The target is a bacterial DUF2314 domain-containing protein.

Target sequence: MEPIFRHIRKSDKEIDKAHRQCSDTINRFIEMVKIGGESTYMAKLSFRDPEKSEQEGMDHIFYLWLSDVLYHPDTNLLSGIFFEIPDGFEKWHQIGQRLGFDPEDVFDWMVIDKGHAKGAYTLRVSRERLATEQERKDFDLYIGVASYE

Starting nanobody, numbered sequentially along the chain: QVQLVESGGGSVQAGGSLRLSCAASGSTSSININGWFRQAPGKEREGVAALIRSGGITYYADSVKGRFTVSLDNAKNTVYLQMNSLKPEDTALYYCAAARFVNMDDPLNTPYRYWGQGTQVTVSA

Predicted complex (target, then binder):
């Protein structure tokens, strides 16, 4: 019955390492985004739930992937489009909105070129935790990936 | 956890100038955009100016373009609104605001996370 407010992510050594790989390689992502092309460019961001965080006096964090990532040379920001919004978040953001963010705020990045995925560091951790090879195959099909670099 | 405190409001005759200040404290390294809003009695709050901290790019409402200038002093963590050629129509309570993420389609109307308490500007004819 209790607790009603807690789904705080536990400390996760493998995810922390994956995020560090993202941070160490973010310039590679930016250069690929600048070049552009027919690839898929995605960035994963962390968001704070302002209402739950204020009510409970501690940060409630969740993560979303944004699609169609672009680089903006006059501001040095990246931007991406919301293609999904959790319930209750629509009072601040909406599907199709282009959100600008600092490259330092990127939690994970991914480039999919003809099914060949680059980056995707936290995604790889989640994929390896699936119980069966069939589940990994289904996951790859869902996200449009045939192989990982 | 960012706190914003405005100052510099007051009374001035039409044609005069004022400079508003917005001092930021707390976890300010995560702020990527600052905004200024105003609300006259009985009116909706409206975006006046915005500044994207990286690159120093600014945006203004049509009603204030050429008269108002937003700027940032990184060392003092303070955003300014220089208001010149003031008109009675500029009379309002002015708020500063800040956010981590930018609405790239309309930066003036970014869903700002942090807000100051406001400072009154009164412009007499």
């Amino acid at each position: 019955m209790e607790p009603i407010f807690r789904h705080i992510r536990k400390s996760d050594k493998e995810i922390d390492k994956a995020h560090r790989q993202c941070s160490d390689t973010i310039n590679r992502f930016i250069e690929m985004v600048k070049i552009g092309g027919e690839s898929t460019y995605m960035a994963k961001l962390s968001f704070r739930d302002p209402e739950k965080s204020e009510q409970e006096g501690m940060d409630h964090i969740f993560y979303l992937w944004l699609s169609d990532v672009l680089y903006h040379p006059d501001t040095n920001l990246l931007s991406g489009i919301f293609f999904e919004i959790p319930d209750g978040f629509e009072k601040w953001h909406q599907i199709g909105q282009r959100l600008g963010f600092d490259p330092e705020d990127v939690f994970d990045w991914m480039v999919i070129d003809k099914g060949h995925a680059k980056g995707a560091y936290t995604l790889r951790v989640s994929r390896e935790r699936l119980a069966t090879e069939q589940e990994r195959k289904d996951f790859d099909l869902y996200i449009g990936v045939a192989s990982y670099e | 956890q960012v706190q914003l405190v405005e100052s510099g409001g007051g009374s001035v005759q039409a044609g005069g100038s004022l400079r508003l200040s917005c001092a930021a404290s707390g976890s300010t390294s995560s702020i990527n955009i600052n905004g200024w809003f105003r609300q006259a009695p009985g009116k909706e709050r409206e975006g006046v100016a915005a500044l994207i901290r990286s690159g120093g790019i600014t945006y203004y409402a049509d009603s204030v373009k050429g008269r108002f200038t937003v700027s940032l002093d990184n060392a003092k963590n303070t955003v300014y609104l220089q208001m010149n050629s003031l008109k009675p129509e500029d009379t309002a309570l002015y708020y500063c605001a800040a956010a981590r993420f930018v609405n790239m389609d309309d930066p003036l109307n970014t869903p700002y996370r942090y807000w100051g308490q406001g400072t009154q500007v009164t412009v007499s004819a």

All structures and binding effects described here were computed, and none were measured.

The first variant combined I57→V in the binder's CDR2 with Y112→F in CDR3. I57 lay against the target's loop residues D74 and T75, while Y112 had no steady contact. The pair was predicted to stabilize the complex, and this variant became the parent, the design to build on and compare against. The smaller V57 kept both contacts and F112 grazed target W92, but such small changes did not explain the gain.

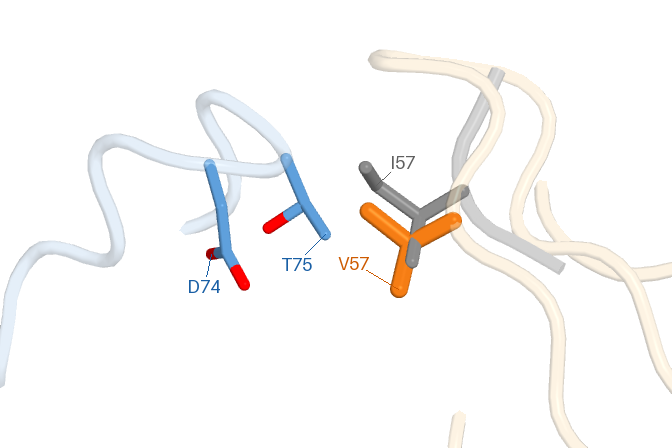
I57→V beside target D74 and T75, with the old side chain gray, the new one orange and target residues blue. Here and below, any dashes link polar atoms that lie close in one sampled model; only those that persist from model to model count as bonds in the text.

N32→F in CDR1 came together with R113→T in CDR3. N32 brushed the target's D102 and D105, and R113 rested on its W92. This binder was a far weaker predicted hit than the parent. F32 lay against D102, T113 had no steady contact, and binder R100 lost its packing with target D105. An aromatic ring may have been poorly suited to these acidic neighbors, though neither substitution was isolated.

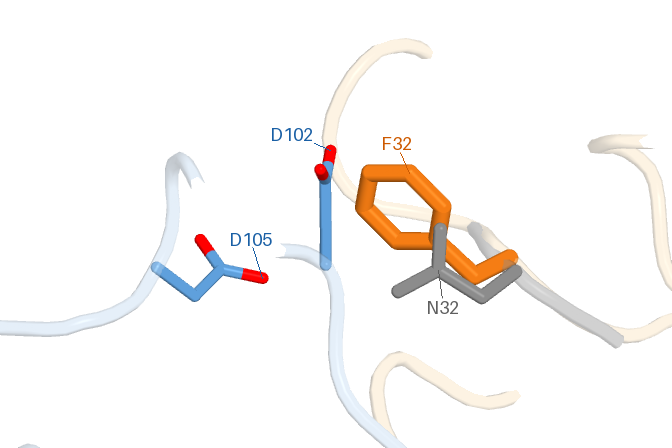
N32→F beside target D102 and D105.

R113→D alone reversed the charge of the residue resting on target W92. The change was predicted to help binding and was carried forward. D113 made no steady contact, but binder R100 gained a hydrogen bond to the backbone of target S46. In the starting design, R113 had sat near the target's positive R48, so relief of repulsion was a plausible reason. Threonine had also removed that charge, but N32→F could have masked any benefit.

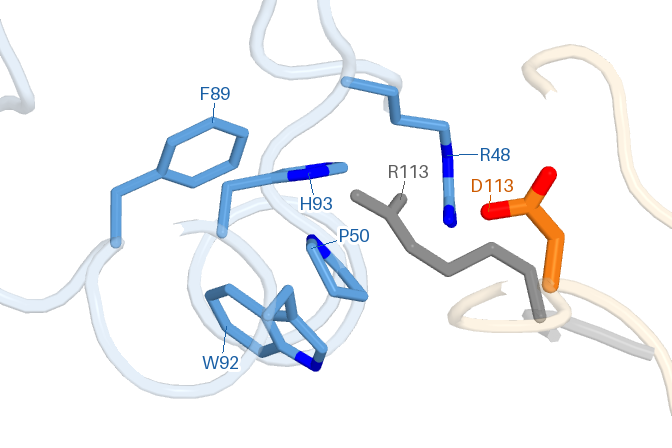
R113→D with target R48, P50, F89, W92 and H93.

V102→S altered a CDR3 residue that lay against target G100 and shared a backbone hydrogen bond with it. With this substitution, predicted binding was far poorer. The variant could not be placed on the target with confidence, so its contacts were unknown. Valine is nonpolar and favors an extended backbone, and serine may have been less able to hold the loop against the target's strand.

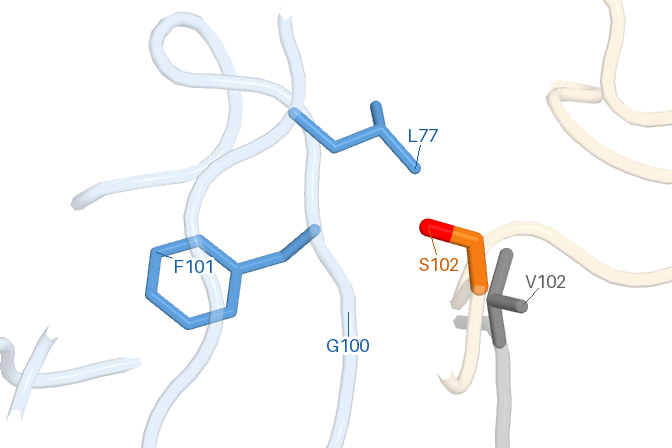
V102→S, overlaid on the parent's pose, with target L77, G100 and F101.

G55→P in CDR2 was paired with F101→W in CDR3. G55 skimmed target D74 and T75, while the binder's F101 sat in a hydrophobic patch formed by the target's L45, F47, L99 and F101. Binding was expected to be much weaker than the parent's. P55 pressed against D74 and T75, and W101 kept the patch and reached target D105. However, binder S54 and R100 lost their hydrogen bonds to the backbones of target T75 and S46. Either the rigid proline or the larger ring could have shifted the fit.

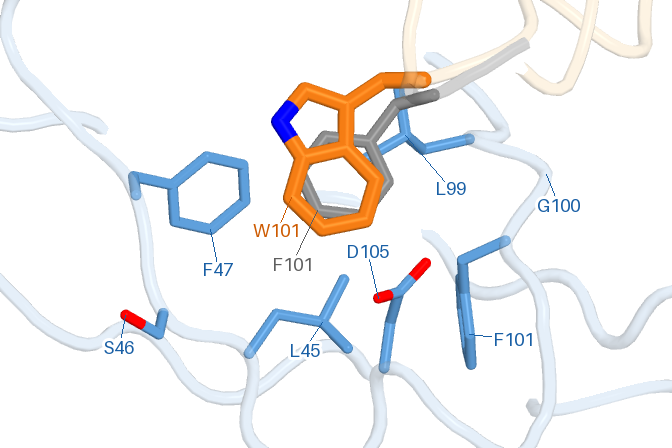
F101→W among target L45, F47, L99, F101 and D105.

Another variant joined N32→K with P111→A in CDR3. N32 had only glancing contact with target D102 and D105, and P111 leaned on target W92 and H93. Computed binding strength was higher than the parent's, and both substitutions were kept. K32 lay against D102 and formed salt bridges with target E104 and D105, while A111 retained only W92. Placing a positive charge by this acidic cluster was a likely benefit, although its share could not be separated from that of alanine.

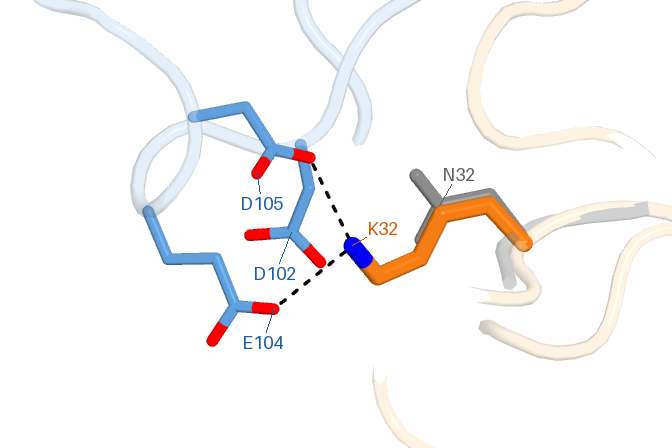
N32→K with target D102, E104 and D105.

M104→L changed a CDR3 residue that contacted target H72, R98 and G100 and made a backbone hydrogen bond with R98. The substitution was predicted to destabilize the complex. L104 kept H72 and G100 but lost R98, and binder D105 also lost its hydrogen bond to the R98 backbone. Binder V57 slipped off target D74, and A111 off W92. New packing of binder K32 with target E104 and V102 with L77 apparently did not compensate. Branched leucine probably fitted less well than long, flexible methionine.

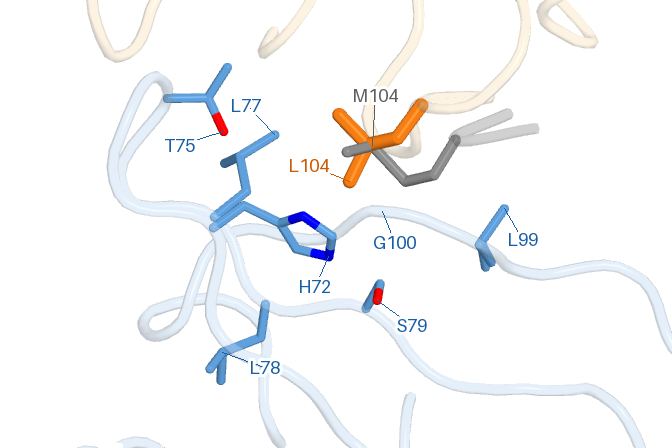
M104→L with target H72, L77, S79, L99 and G100.

R100→K replaced the CDR3 arginine that lay against target D105 and formed a salt bridge with it. The resulting binder was a comparable hit in the predictions, and the parent was retained. K100 still contacted D105, but without the salt bridge. A long, positive side chain near the acid may have mattered more than that particular bond.

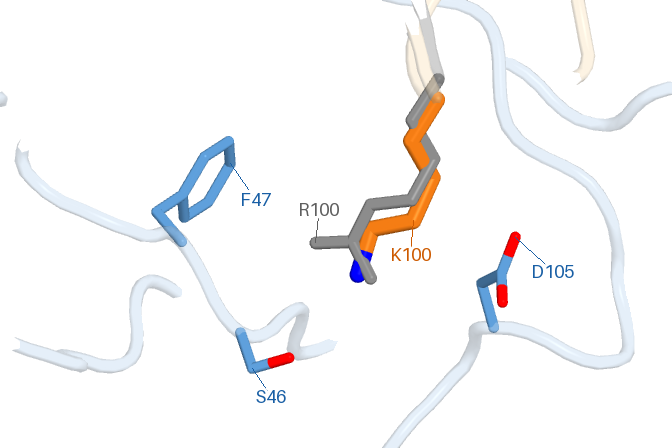
R100→K with target S46, F47 and D105.

I52→L in CDR2 was combined with A111→G. I52 rested against target T75, and A111 against target W92. Together, the changes were predicted to hurt binding badly. L52 only grazed T75, G111 had no steady contact, and binder R100 lost its packing with target D105. Glycine removed the methyl group that had met W92 and may have loosened CDR3, while leucine's different branching may have disturbed CDR2.

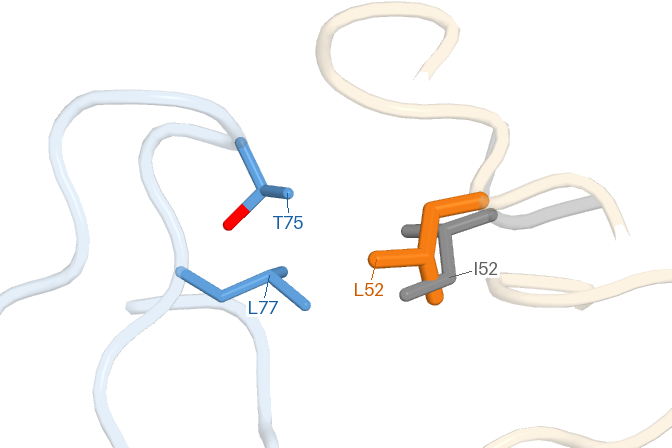
I52→L beside target T75 and L77.

K32→S and F101→Y were made together. K32 bridged to target E104 and D105 and touched D102, while binder F101 occupied the hydrophobic patch. With both in place, predicted binding was about the same, and the parent stayed. S32 lost the salt bridges and kept only faint contacts. Y101 held the whole patch, reached target D105 and hydrogen-bonded to the backbone of target S46, a residue to which binder R100 also gained a hydrogen bond. These gains may have offset the lost charge, or both substitutions may simply have mattered little.

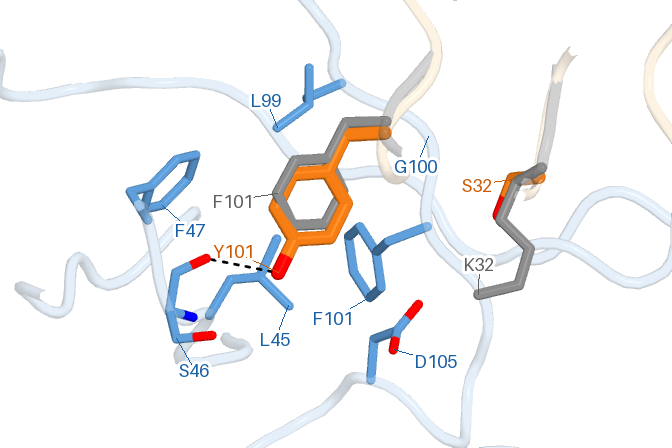
F101→Y and K32→S, with target L45, S46, F47, L99, F101 and D105.

I52→L was then made on its own, replacing the isoleucine beside target T75. Binding was expected to be weaker than the parent's. L52 contacted both T75 and L77, but binder V57 lost target D74. Isoleucine's shape probably seated CDR2 better, despite leucine's extra contact. The drop was smaller than with A111→G included, suggesting that glycine had carried a cost of its own.

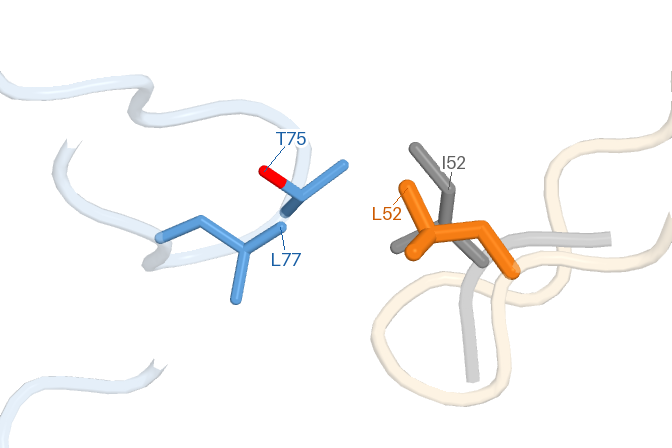
I52→L with target T75 and L77.

R100→L put a nonpolar side chain in place of the arginine paired with target D105. Modelled binding strength was far lower than the parent's. L100 made no steady contact, and binder K32 lost its salt bridge with target E104. Since lysine had been tolerated, the position seemed to need positive charge, reach or both.

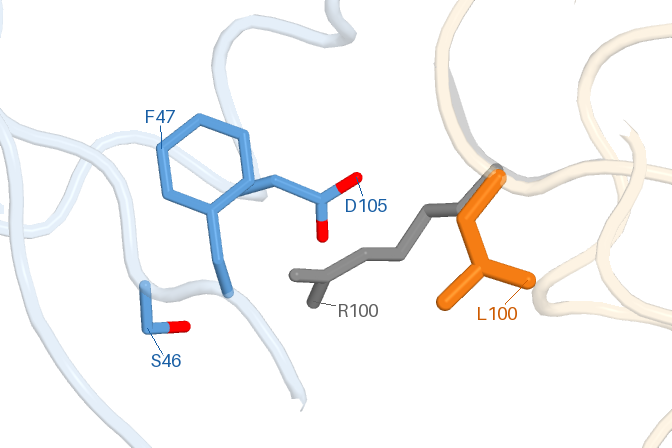
R100→L with target S46, F47 and D105.

S29→Y in CDR1 accompanied M104→S. S29 brushed target E104, while M104 spanned target H72, R98 and G100. The pair was predicted to destabilize the complex greatly. Y29 still only brushed E104. S104 kept its packing and backbone hydrogen bond with R98 but lost H72 and G100, and binder R100 gained a hydrogen bond to target S46. Losing methionine's bulk was the likelier cause, although an effect of Y29 could not be excluded.

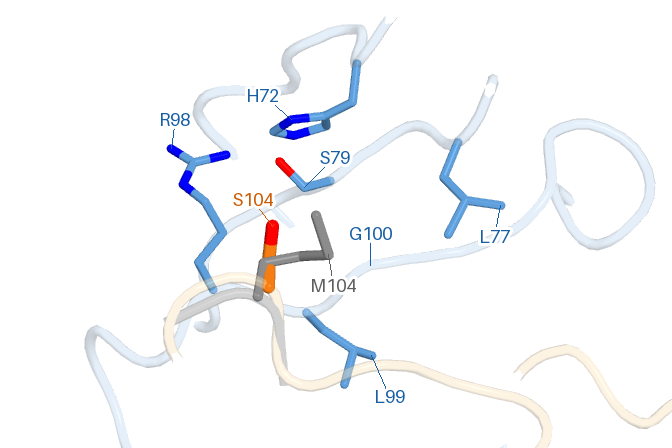
M104→S with target H72, L77, R98, L99 and G100.

F101→L exchanged the binder's ring in the hydrophobic patch for a smaller aliphatic group. This binder was a much weaker predicted hit than the parent. L101 still touched the target's F47, L99 and F101 but no longer reached L45, and binder A111 lost target W92. Hydrophobicity alone was apparently insufficient, and a ring the size of phenylalanine's or tyrosine's seemed to fill the site better.

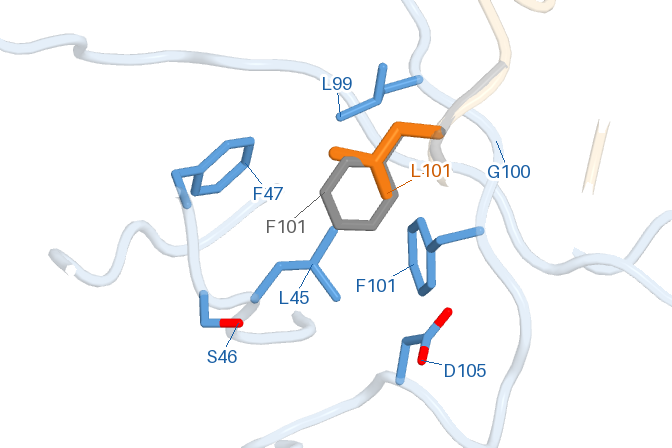
F101→L among target L45, F47, L99 and F101.

K32→F was paired with N103→D in CDR3. K32 engaged the target's acidic cluster, and N103 lightly touched target Q97 and R98. The changes were predicted to hurt binding severely. F32 lay against target D102 and D105 without salt bridges. D103 gained packing and a hydrogen bond with Q97, and binder R100 a hydrogen bond to target S46. However, binder V57, R100 and V102 lost their packing with target D74, D105 and G100, respectively. Both variants containing F32 had now fared badly, hinting that the ring was unwelcome among the acids.

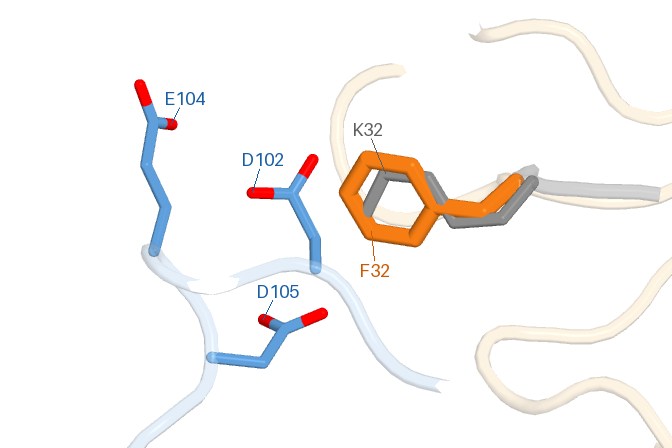
K32→F with target D102, E104 and D105.

S54→T in CDR2 came with R100→D. S54 hydrogen-bonded to the backbone of target T75, and R100 formed its salt bridge with target D105. With both substitutions, predicted binding was far poorer. T54 preserved the hydrogen bond, whereas D100 hardly reached target D105. A short, negative side chain facing another acid was the probable cause, though threonine was not tested separately.

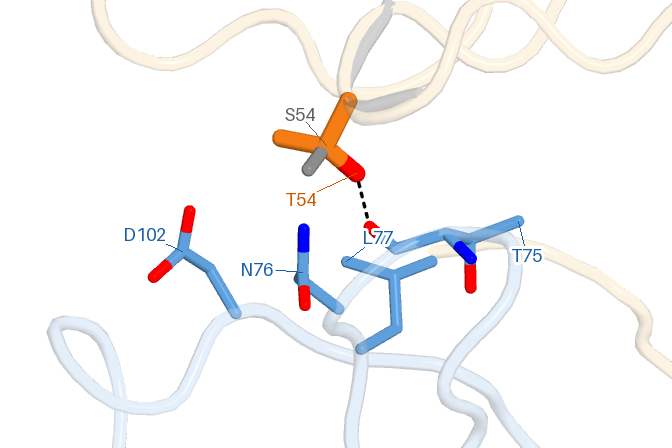
S54→T with target T75, N76, L77 and D102.

N103→D was also made alone, at the residue skimming target Q97 and R98. Expected binding was on par with the parent's, and the substitution was not kept. D103 made the same faint contacts, while binder A111 lost target W92. This tolerance pointed to K32→F as the main liability when the two had been combined.

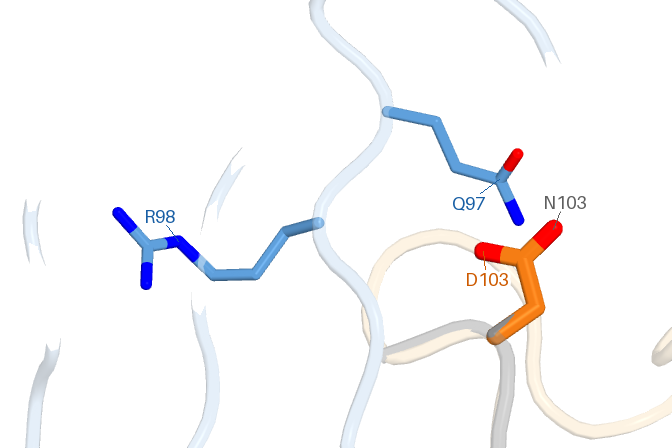
N103→D beside target Q97 and R98.

The best design overall carried N32→K, I57→V, P111→A, Y112→F and R113→D. It was predicted to bind far better than the starting nanobody, and its interface was modelled with confidence.

Its sequence was: QVQLVESGGGSVQAGGSLRLSCAASGSTSSIKINGWFRQAPGKEREGVAALIRSGGVTYYADSVKGRFTVSLDNAKNTVYLQMNSLKPEDTALYYCAAARFVNMDDPLNTAFDYWGQGTQVTVSA

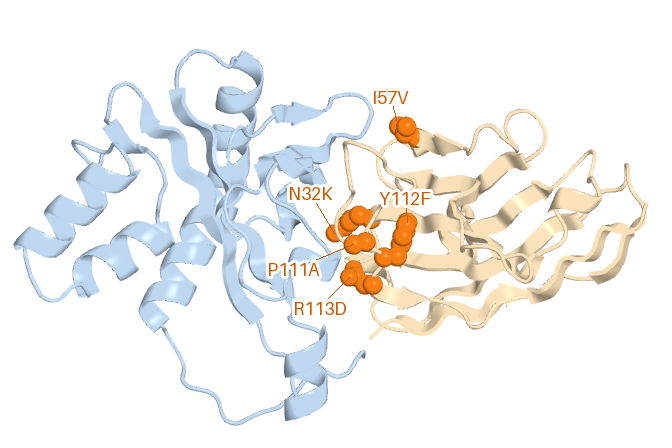
The whole final complex, with the target pale blue, the binder pale orange and side chains that differ from the start as orange spheres.

The predictions favored an interface centered on the binder's CDR3. Position 101 needed an aromatic ring for the target's L45, F47, L99 and F101. Phenylalanine suited it and tyrosine was tolerated alongside K32→S, whereas leucine fared badly, as did tryptophan alongside G55→P. Binder V102 and M104 held the target's R98 to G100 strand through packing and backbone hydrogen bonds, supported by binder D105. Serine at 102 and leucine at 104 were disfavored, and probably serine at 104 too.

Toward the target's acidic D102, E104 and D105, the predictions favored arginine or lysine at binder position 100, rather than leucine or, probably, aspartate. Lysine at 32 fitted well without proving essential, and phenylalanine there appeared best avoided. In CDR2, isoleucine was preferred to leucine at 52, with the S54 hydroxyl and V57 holding the target's D74 and T75 loop. At the edge of the interface, the predictions favored aspartate over arginine at 113 and, less certainly, alanine over glycine at 111 beside target W92.